Interviewer: What surface does this antibody cover on its target, the bacterial quinol monooxygenase YgiN?

The target sequence: MTNATAPSTRPEGLATMPGPIPFAKQPSEARHDGAIVTGKNREDGREAFYIHIEAKPGRGDGIVQMLRDIYGCVLDEPATGPWLGVRYSERVFGIFESFPNIAGRHAHVAGGGGDIFRDNARMNDILLQPAHVYRLDVLLNKADIGK

The starting Fv: VH: EVQLVESGGGLVQPGGSLRLSCAASGFTLSINLMNWVRQAPGKGLEWVGEIKRKGLGYTTHYAESVKGRFTISRDDSKNSLYLQMNSLKTEDTAVYYCARNEVIRIIFDDFVLVMDPWGQGTTVTVSS VL: DIVMTQTPLSLSVTPGQPASISCKSSQSLKNLSGNNKLNWVLQKPGQSPQRLIYEASNRASGVPDRFSGSGSGTDFTLKISRVEAEDVGVYYCMQSWSPPTFGQGTKLEIK

Predicted complex (target, then binder):
Amino acid sequence: MTNATAPSTRPEGLATMPGPIPFAKQPSEARHDGAIVTGKNREDGREAFYIHIEAKPGRGDGIVQMLRDIYGCVLDEPATGPWLGVRYSERVFGIFESFPNIAGRHAHVAGGGGDIFRDNARMNDILLQPAHVYRLDVLLNKADIGK
Amino acid sequence: EVQLVESGGGLVQPGGSLRLSCAASGFTLSINLMNWVRQAPGKGLEWVGEIKRKGLGYTTHYAESVKGRFTISRDDSKNSLYLQMNSLKTEDTAVYYCARNEVIRIIFDDFVLVMDPWGQGTTVTVSS
Amino acid sequence: DIVMTQTPLSLSVTPGQPASISCKSSQSLKNLSGNNKLNWVLQKPGQSPQRLIYEASNRASGVPDRFSGSGSGTDFTLKISRVEAEDVGVYYCMQSWSPPTFGQGTKLEIK
């Protein structure tokens, strides 16, 4: 019987994305900051984040509450929007958010939503691993939703 | 000028209670996370606890040595931070400082919290 | 809790000479981005603490460039290239994982 480690391969097609943190099969006991940010830091045009979030087993409700708290902070941010907190599965969530410019993005990261991710005790309690924040340029945007 | 001024220290017997105040000026307390840190006579610094900003529900965290006995609160309309100390012990004898967590940008989207400024301190003596 | 250990606990330095203070943590302070959650704080005689270095190597605003921080993981160093009389006081390292903890302090004196 071989005890070889399982192949550590990314799904085909996803290997061309900026590298997401591999999923762990067990809850992590390692301390982390709550988020890691990747992608080019462009300074012109519209900015956006996609954030990939994975809860520890049984802690999906903790992520829903985190998203509600971030949403409460975002409501007071004039330079953050649209903002979408989304759920893929019991333990996998995301945030899609945009800013008119880099100043808006920085204000968001410095603000209350950023403080939630910087709360390492809370984040280590509910996150399987650091949330992965992708920096994105907005290429196309349809601003009207049903209006 | 950004300042923090603690008050309310004094002499108290073991088992007693005391309430410390920290008055902020030169900045708006409501958008800041705040800490209490203490220093026993001839000893080093020890973190006591923190309180989050209003948008984060004013949640608090405490060192194990004070958990259940100390309560941090704030009144943003008075630009003030408080530390309620109950069931005091002789080992709680210290100078108590309040400190602001300032959000500082290192590079790109890397923002960190740094304790600055610190208040002048107020002395609490717990003895029989 | 992460234990922070400073050495030496006391330093006596001739003005103009360099000084070096070591800080070791019981666990790595390095995050996945490679940043270290390590700070240096100075408490001058009769004064409250003031920030000096944050995130291992970043000088706070107004801190002279003779102060530098280095290190990673569990081993960190604060260096003063040329000690001046105004540098006397107690230097603390502090880790900012939760909960924050301080080293015992290093008293710097002029001889």
């Amino acid at each position: 019987m071989t005890n070889a480690t399982a192949p550590s391969t990314r799904p085909e097609g996803l290997a061309t994305m900026p590298g997401p943190i591999p999923f762990a099969k067990q809850p992590s006991e390692a301390r982390h900051d709550g988020a890691i940010v990747t992608g080019k830091n462009r300074e012109d045009g519209r900015e956006a984040f996609y954030i990939h979030i994975e809860a520890k087993p049984g802690r999906g409700d903790g992520i829903v509450q985190m998203l509600r708290d971030i949403y409460g902070c975002v409501l007071d941010e004039p330079a953050t929007g649209p903002w979408l907190g989304v759920r893929y599965s019991e333990r996998v969530f995301g945030i899609f958010e945009s800013f008119p410019n880099i100043a808006g993005r920085h204000a968001h990261v410095a603000g209350g939503g950023g403080d939630i991710f910087r709360d390492n005790a809370r984040m280590n309690d509910i996150l399987l691993q650091p949330a992965h924040v992708y920096r994105l340029d907005v290429l196309l945007n349809k601003a009207d939703i049903g209006k | 000028e950004v300042q923090l001024v603690e008050s309310g220290g004094g002499l108290v017997q073991p088992g007693g209670s005391l309430r410390l105040s920290c008055a902020a000026s030169g900045f708006t307390l409501s958008i800041n996370l705040m800490n209490w840190v203490r220093q026993a006579p001839g000893k080093g610094l020890e973190w006591v606890g923190e309180i989050k900003r209003k948008g984060l529900g004013y949640t608090t965290h405490y060192a194990e040595s004070v958990k259940g006995r100390f309560t941090i609160s704030r009144d943003d309309s008075k630009n003030s931070l408080y530390l309620q100390m109950n069931s005091l012990k002789t080992e709680d004898t210290a100078v108590y400082y309040c400190a602001r967590n300032e959000v500082i940008r290192i590079i790109f989207d890397d923002f960190v919290l740094v304790m600055d400024p610190w208040g002048q301190g107020t002395t609490v003596t717990v003895s029989s | 809790d992460i234990v922070m250990t400073q050495t030496p606990l006391s330093l006596s330095v001739t003005p103009g000479q360099p000084a070096s203070i070591s800080c070791k943590s019981s666990q790595s302070l390095k995050n996945l981005s490679g940043n270290n959650k390590l700070n240096w704080v100075l408490q001058k005689p009769g004064q409250s603490p003031q920030r000096l270095i944050y995130e291992a190597s970043n000088r706070a605003s107004g801190v002279p460039d003779r102060f530098s921080g280095s290190g990673s993981g569990t081993d960190f160093t604060l260096k003063i290239s040329r000690v001046e009389a105004e540098d006397v006081g107690v230097y603390y390292c502090m880790q900012s994982w939760s909960p924050p903890t301080f080293g015992q302090g290093t008293k710097l004196e002029i001889k």

Designer: It covers a patch of helices and neighboring strands and loops. The heavy chain (HC) sits mainly on the helices, and the light chain (LC) around target Asp33, with numbering sequential along each chain. All structures and outcomes here are computed, and none is confirmed by experiment.

Interviewer: What comes of HC arginine 105 to valine with HC aspartate 109 to glycine?

Designer: Predicted binding is far weaker. In the parent, meaning the best design so far, HC Arg105 rests against target His106, and HC Asp109 forms salt bridges with target Arg105 and Arg135. Glycine cannot pair with those charges, a plausible cost, though the variant has no reliable placement to inspect.

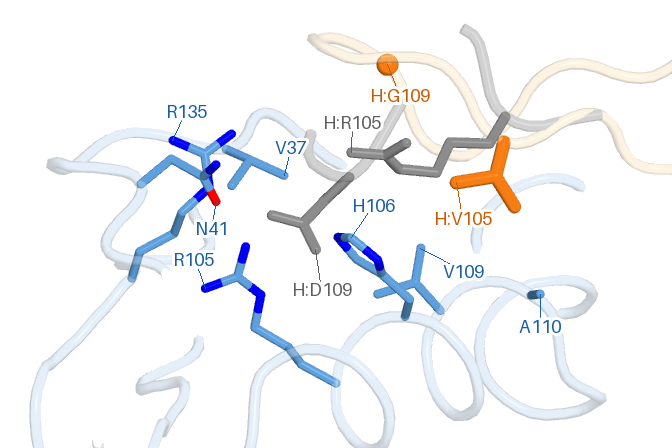
HC arginine 105 to valine and aspartate 109 to glycine, overlaid on the parent's pose, with old side chains gray, new ones orange, and target residues including Arg105, His106 and Arg135 blue. Throughout, dashed lines are the polar contacts of just the one model drawn; the description keeps to bonds found in a majority of the models.

Interviewer: And HC arginine 105 to glutamine with LC asparagine 31 to histidine?

Designer: The modelled interaction gets weaker. HC Gln105 only grazes target His106, while LC His31 trades a hydrogen bond to target Asp33 for one to Asn120. Either loss could matter.

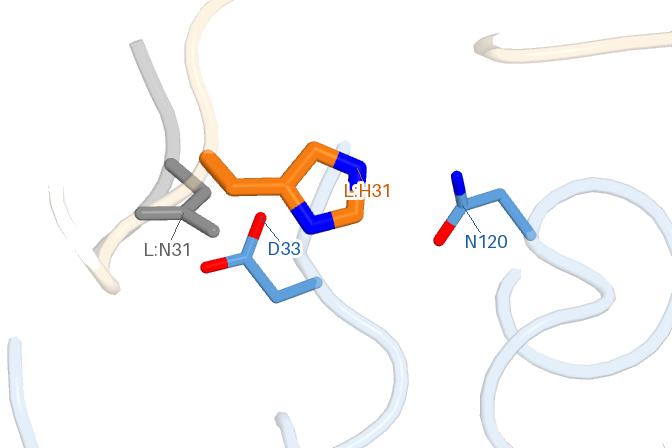
LC asparagine 31 to histidine, with target Asp33 and Asn120.

Interviewer: How about HC lysine 52 to arginine with HC aspartate 109 to glycine?

Designer: That is predicted to weaken binding greatly, and the pose becomes uncertain. Arginine keeps the charge that pairs HC Lys52 with target Asp119, so suspicion again falls on losing HC Asp109.

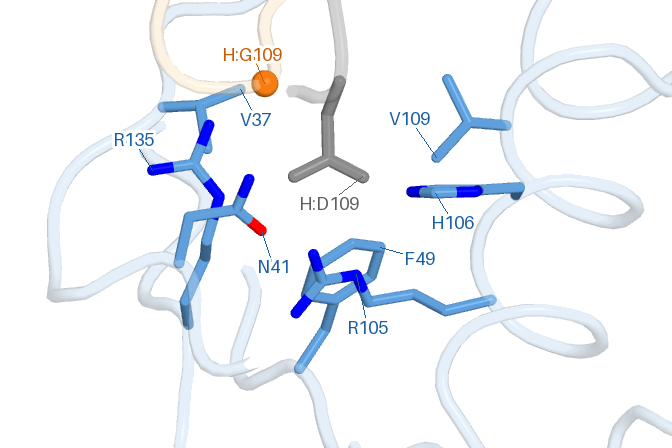
HC aspartate 109 to glycine, with target Arg105, Val109 and Arg135.

Interviewer: What about HC arginine 53 to leucine with LC lysine 37 to glutamine?

Designer: Predicted binding is much weaker, with no dependable pose. The parent pairs HC Arg53 with target Asp115 and LC Lys37 with target Asp33. Neutral replacements can form neither salt bridge, which probably explains the drop.

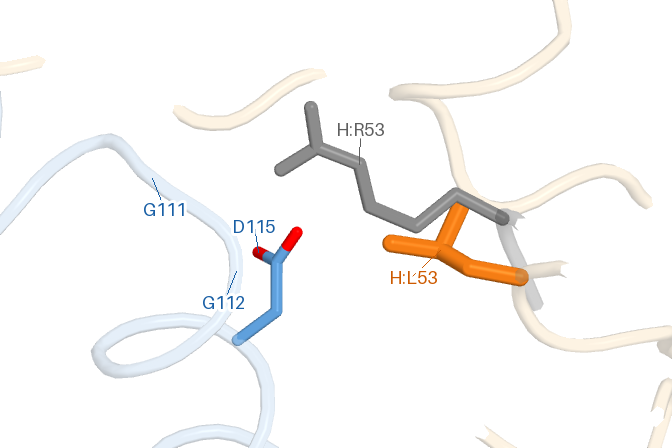
HC arginine 53 to leucine, overlaid on the parent's pose, with target Gly112 and Asp115.

Interviewer: HC aspartate 109 to glutamine, plus LC serine 96 to glutamine?

Designer: The modelled interaction weakens, and its geometry is unclear. LC Ser96 only brushes target Asn120 in the parent, so the likelier cause is HC Gln109, whose amide lacks the charge to complement the target's arginines.

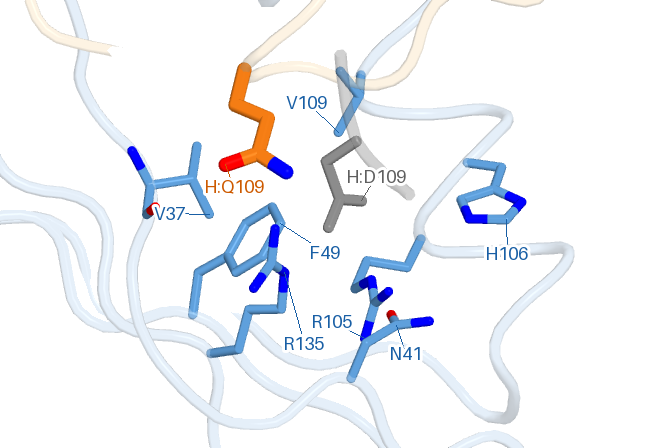
HC aspartate 109 to glutamine, overlaid on the parent's pose, with target Arg105 and Arg135.

Interviewer: What follows from HC arginine 105 to glycine with HC isoleucine 107 to aspartate?

Designer: Weaker predicted binding, so the starting design remains the parent. Glycine has no side chain to lay against target His106 and may loosen the loop, while HC Ile107 has no stable contact to lose. Without a trustworthy pose, that reading is tentative.

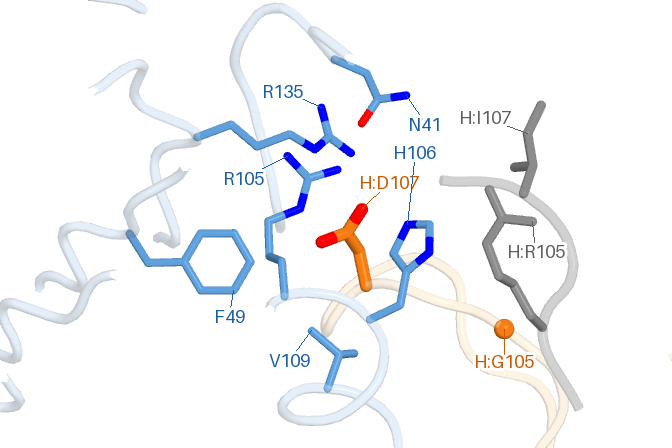
HC arginine 105 to glycine and isoleucine 107 to aspartate, overlaid on the parent's pose, with target His106 and Arg135.

Interviewer: And HC phenylalanine 108 to aspartate with HC aspartate 110 to serine?

Designer: This pair is predicted to strengthen binding, and both swaps are kept. HC Phe108 contacts target Asn41 and His106, whereas Asp108 hydrogen-bonds through its backbone to target Arg135. HC Ser110 skims target Val109 and Arg118, where the aspartate has no steady partner. The negative charge may be better placed near the target's arginines.

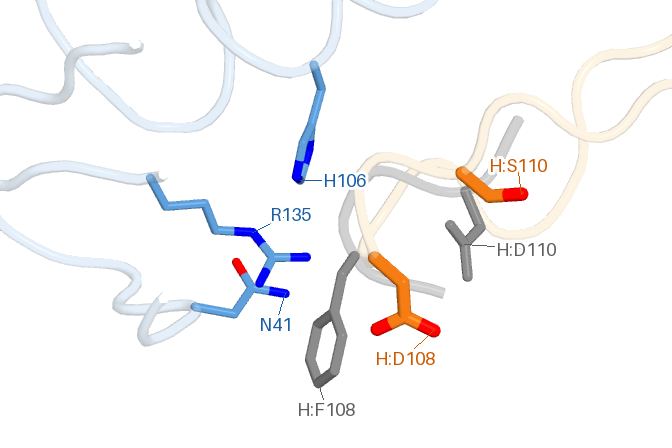
HC phenylalanine 108 to aspartate and aspartate 110 to serine, with target Asn41, His106 and Arg135.

Interviewer: On that parent, HC serine 110 to tyrosine with LC asparagine 31 to lysine?

Designer: Predicted binding is about the same, so neither is kept. HC Tyr110 finds no lasting contact. LC Lys31 turns a hydrogen bond with target Asp33 into a salt bridge but loses packing against target His32.

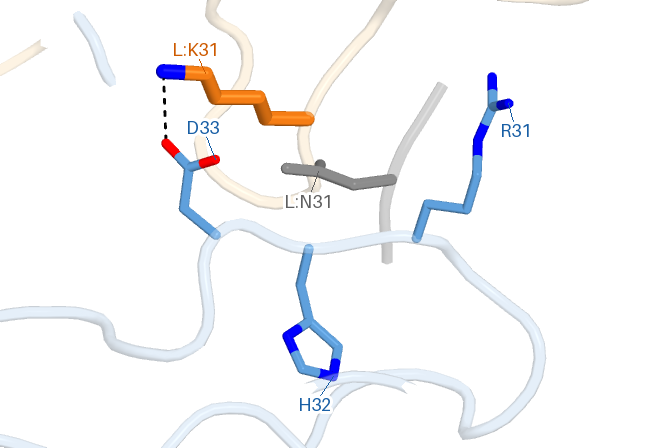
LC asparagine 31 to lysine, with target His32 and Asp33.

Interviewer: What about HC arginine 53 to lysine with HC aspartate 109 to glutamate?

Designer: The modelled interaction gets weaker, although the salt bridges survive. HC Glu109 even adds contacts, but HC Lys53 loses arginine's hydrogen bond to the target Ala110 backbone and its packing against Gly111 and Gly112. Arginine's broad, flat tip may matter beyond its charge, though the longer glutamate could also cost something.

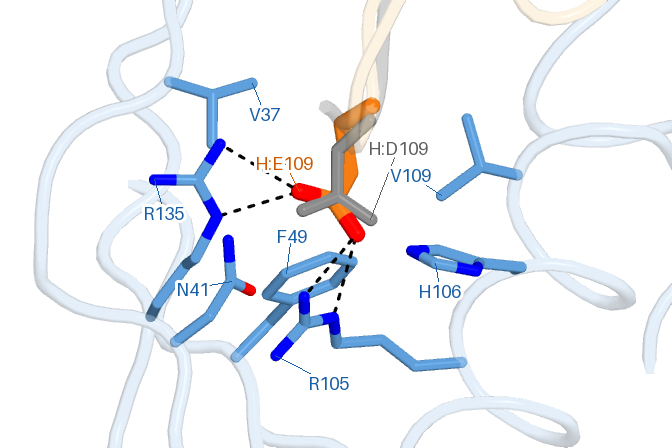
HC aspartate 109 to glutamate, with target Arg105, His106 and Arg135.

Interviewer: HC arginine 53 to leucine with HC glycine 55 to methionine?

Designer: Binding is predicted to weaken sharply, and no clear pose emerges. Leucine again cannot pair with target Asp115. Methionine might also crowd target Asp69 and Cys73, which the glycine just reaches.

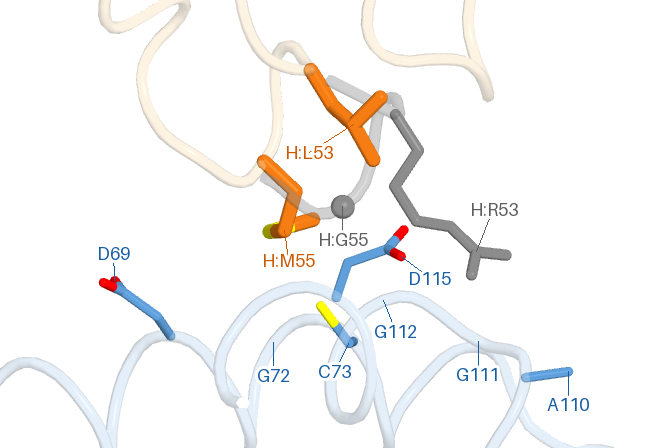
HC arginine 53 to leucine and glycine 55 to methionine, with target Asp69, Cys73 and Asp115.

Interviewer: How does HC valine 103 to leucine fare with LC serine 96 to asparagine?

Designer: Predicted binding is stronger, and this becomes the parent. The longer HC Leu103 reaches target Ala110 as well as Arg118, while LC Asn96 loses a backbone hydrogen bond to target Asn120. The pose also shifts, bringing HC Leu56 against target Asp115 and separating HC Lys52 from target Asp119, so neither swap can take sole credit.

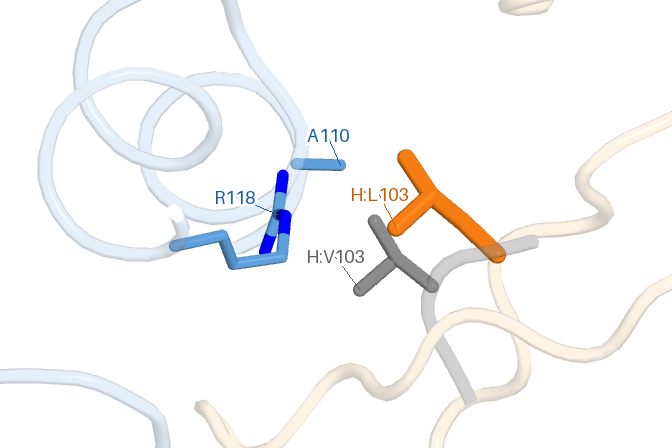
HC valine 103 to leucine, with target Ala110 and Arg118.

Interviewer: And HC lysine 52 to glutamine with HC isoleucine 107 to aspartate?

Designer: The modelled interaction is essentially unchanged, and the parent stays. Neither residue at HC 52 holds the target in this pose. HC Asp107 stays against target Ala30 and adds a salt bridge to Arg135, without a net gain for the pair.

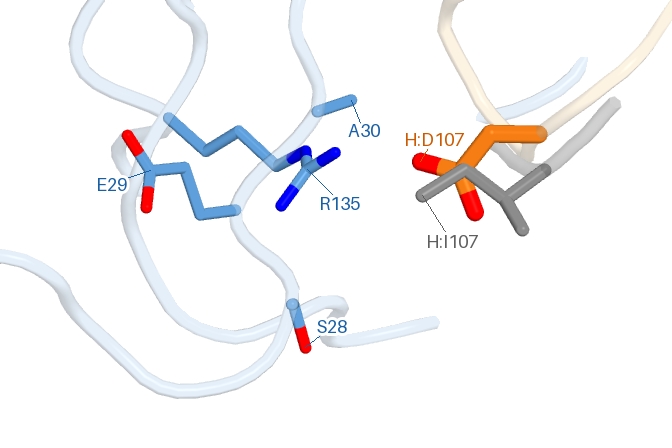
HC isoleucine 107 to aspartate, with target Ala30 and Arg135.

Interviewer: What about HC glycine 55 to alanine with HC isoleucine 107 to aspartate?

Designer: The modelled interaction gets stronger, and both carry forward. HC Ala55 brushes target Gly112 as well as Cys73, and HC Asp107 now only grazes target Glu29 and Ala30. HC Asp108 gains a salt bridge to target Arg105, but does so in the previous variant too, so the contacts leave the gain unexplained.

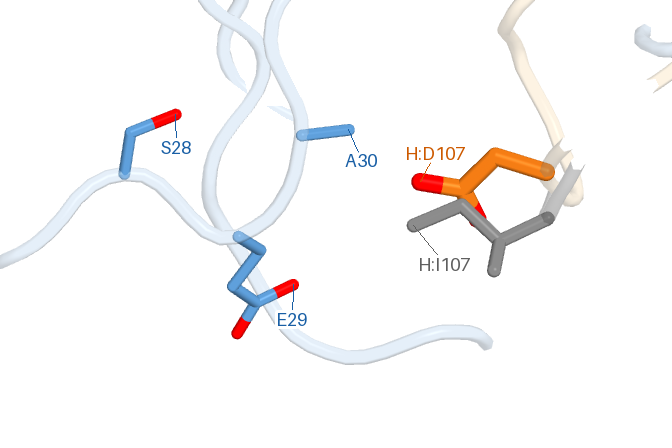
HC isoleucine 107 to aspartate, with target Glu29 and Ala30.

Interviewer: HC arginine 105 to tyrosine, together with LC asparagine 35 to tyrosine?

Designer: Those swaps are predicted to weaken binding. LC Tyr35 engages target Arg31 and His32 more closely than asparagine does, but HC Tyr105 lets go of target His106, and HC Asp108 loses its salt bridge. The HC losses seem to outweigh the LC gains.

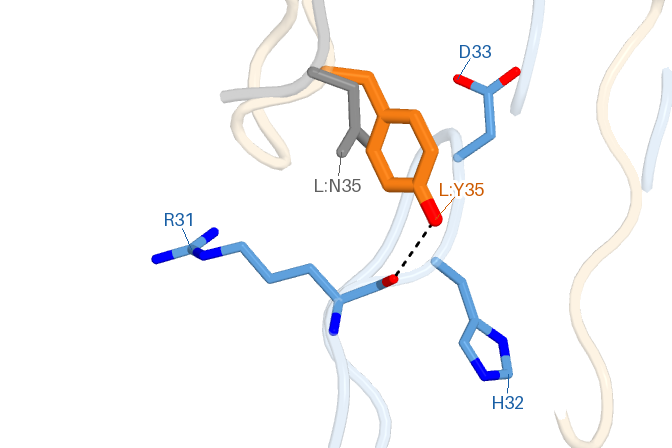
LC asparagine 35 to tyrosine, with target Arg31, His32 and Asp33.

Interviewer: And HC aspartate 108 to phenylalanine with LC serine 33 to tryptophan?

Designer: Predicted binding is weaker. HC Phe108 offers only packing where aspartate has polar bonds to target Asn41, Arg105 and His106. LC Trp33 lies against target Ala35, Ile36 and Pro130, giving up serine's hydrogen bonds to Arg31, His32 and Ala35. Bulk appears a poor substitute at one or both sites.

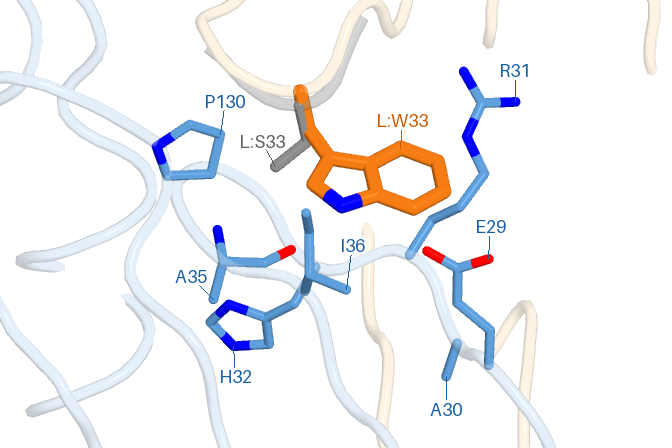
LC serine 33 to tryptophan, with target Ala35, Ile36 and Pro130.

Interviewer: What happens with HC aspartate 108 to serine and HC phenylalanine 111 to valine?

Designer: Predicted binding holds roughly level, and the parent stays. HC Ser108 hydrogen-bonds to target Asn41 and Arg105, suggesting that a small polar residue can serve without a charge. HC Val111 keeps contact with target Val109 but loses Ala110.

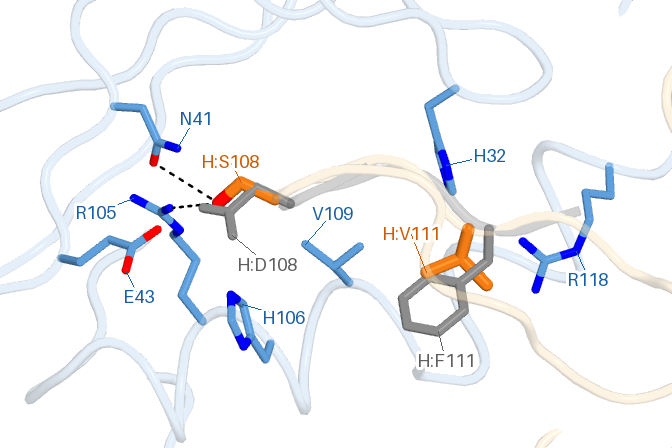
HC aspartate 108 to serine and phenylalanine 111 to valine, with target Asn41, Arg105 and Val109.

Interviewer: Which design is best overall?

Designer: The one carrying HC Ala55, Leu103, Asp107, Asp108 and Ser110 with LC Asn96. Its predicted binding is far stronger than the starting design's, and its interface is modelled with confidence.

Its sequence: VH: EVQLVESGGGLVQPGGSLRLSCAASGFTLSINLMNWVRQAPGKGLEWVGEIKRKALGYTTHYAESVKGRFTISRDDSKNSLYLQMNSLKTEDTAVYYCARNELIRIDDDSFVLVMDPWGQGTTVTVSS VL: DIVMTQTPLSLSVTPGQPASISCKSSQSLKNLSGNNKLNWVLQKPGQSPQRLIYEASNRASGVPDRFSGSGSGTDFTLKISRVEAEDVGVYYCMQNWSPPTFGQGTKLEIK

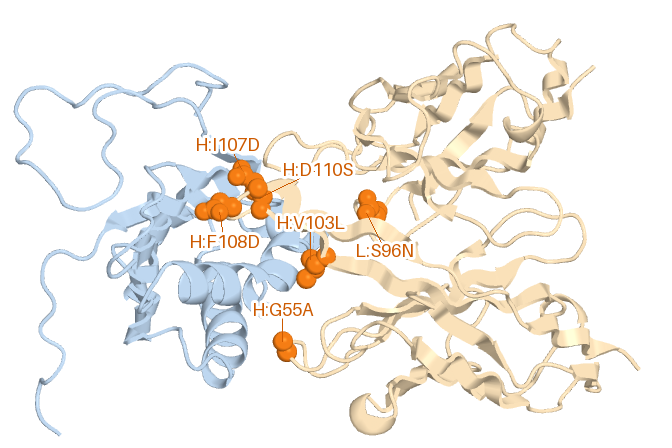
The whole final complex, with the target pale blue, the binder pale orange and side chains that differ from the start as orange spheres.

Interviewer: So what does this target want from a binder?

Designer: The predictions favor aspartate at HC 109 facing target Arg105 and Arg135, arginine at HC 53 facing target Asp115, and arginine at HC 105 against target His106. They also favor a small polar residue at HC 108. Hydrophobic side chains at HC 56, 111 and 113 cover the helical surface. In the best model, LC Asn31 and Lys37 hold target Asp33, LC Ser33 bonds to the nearby target backbone, and LC Leu32 and Trp97 add packing.

The swaps come in pairs, so single positions are inferences. Still, the predictions argue against neutralizing HC 53 or 109, replacing HC Arg105, or trading hydrogen bond networks for aromatic bulk, and even swaps that preserve charge can weaken the modelled interaction.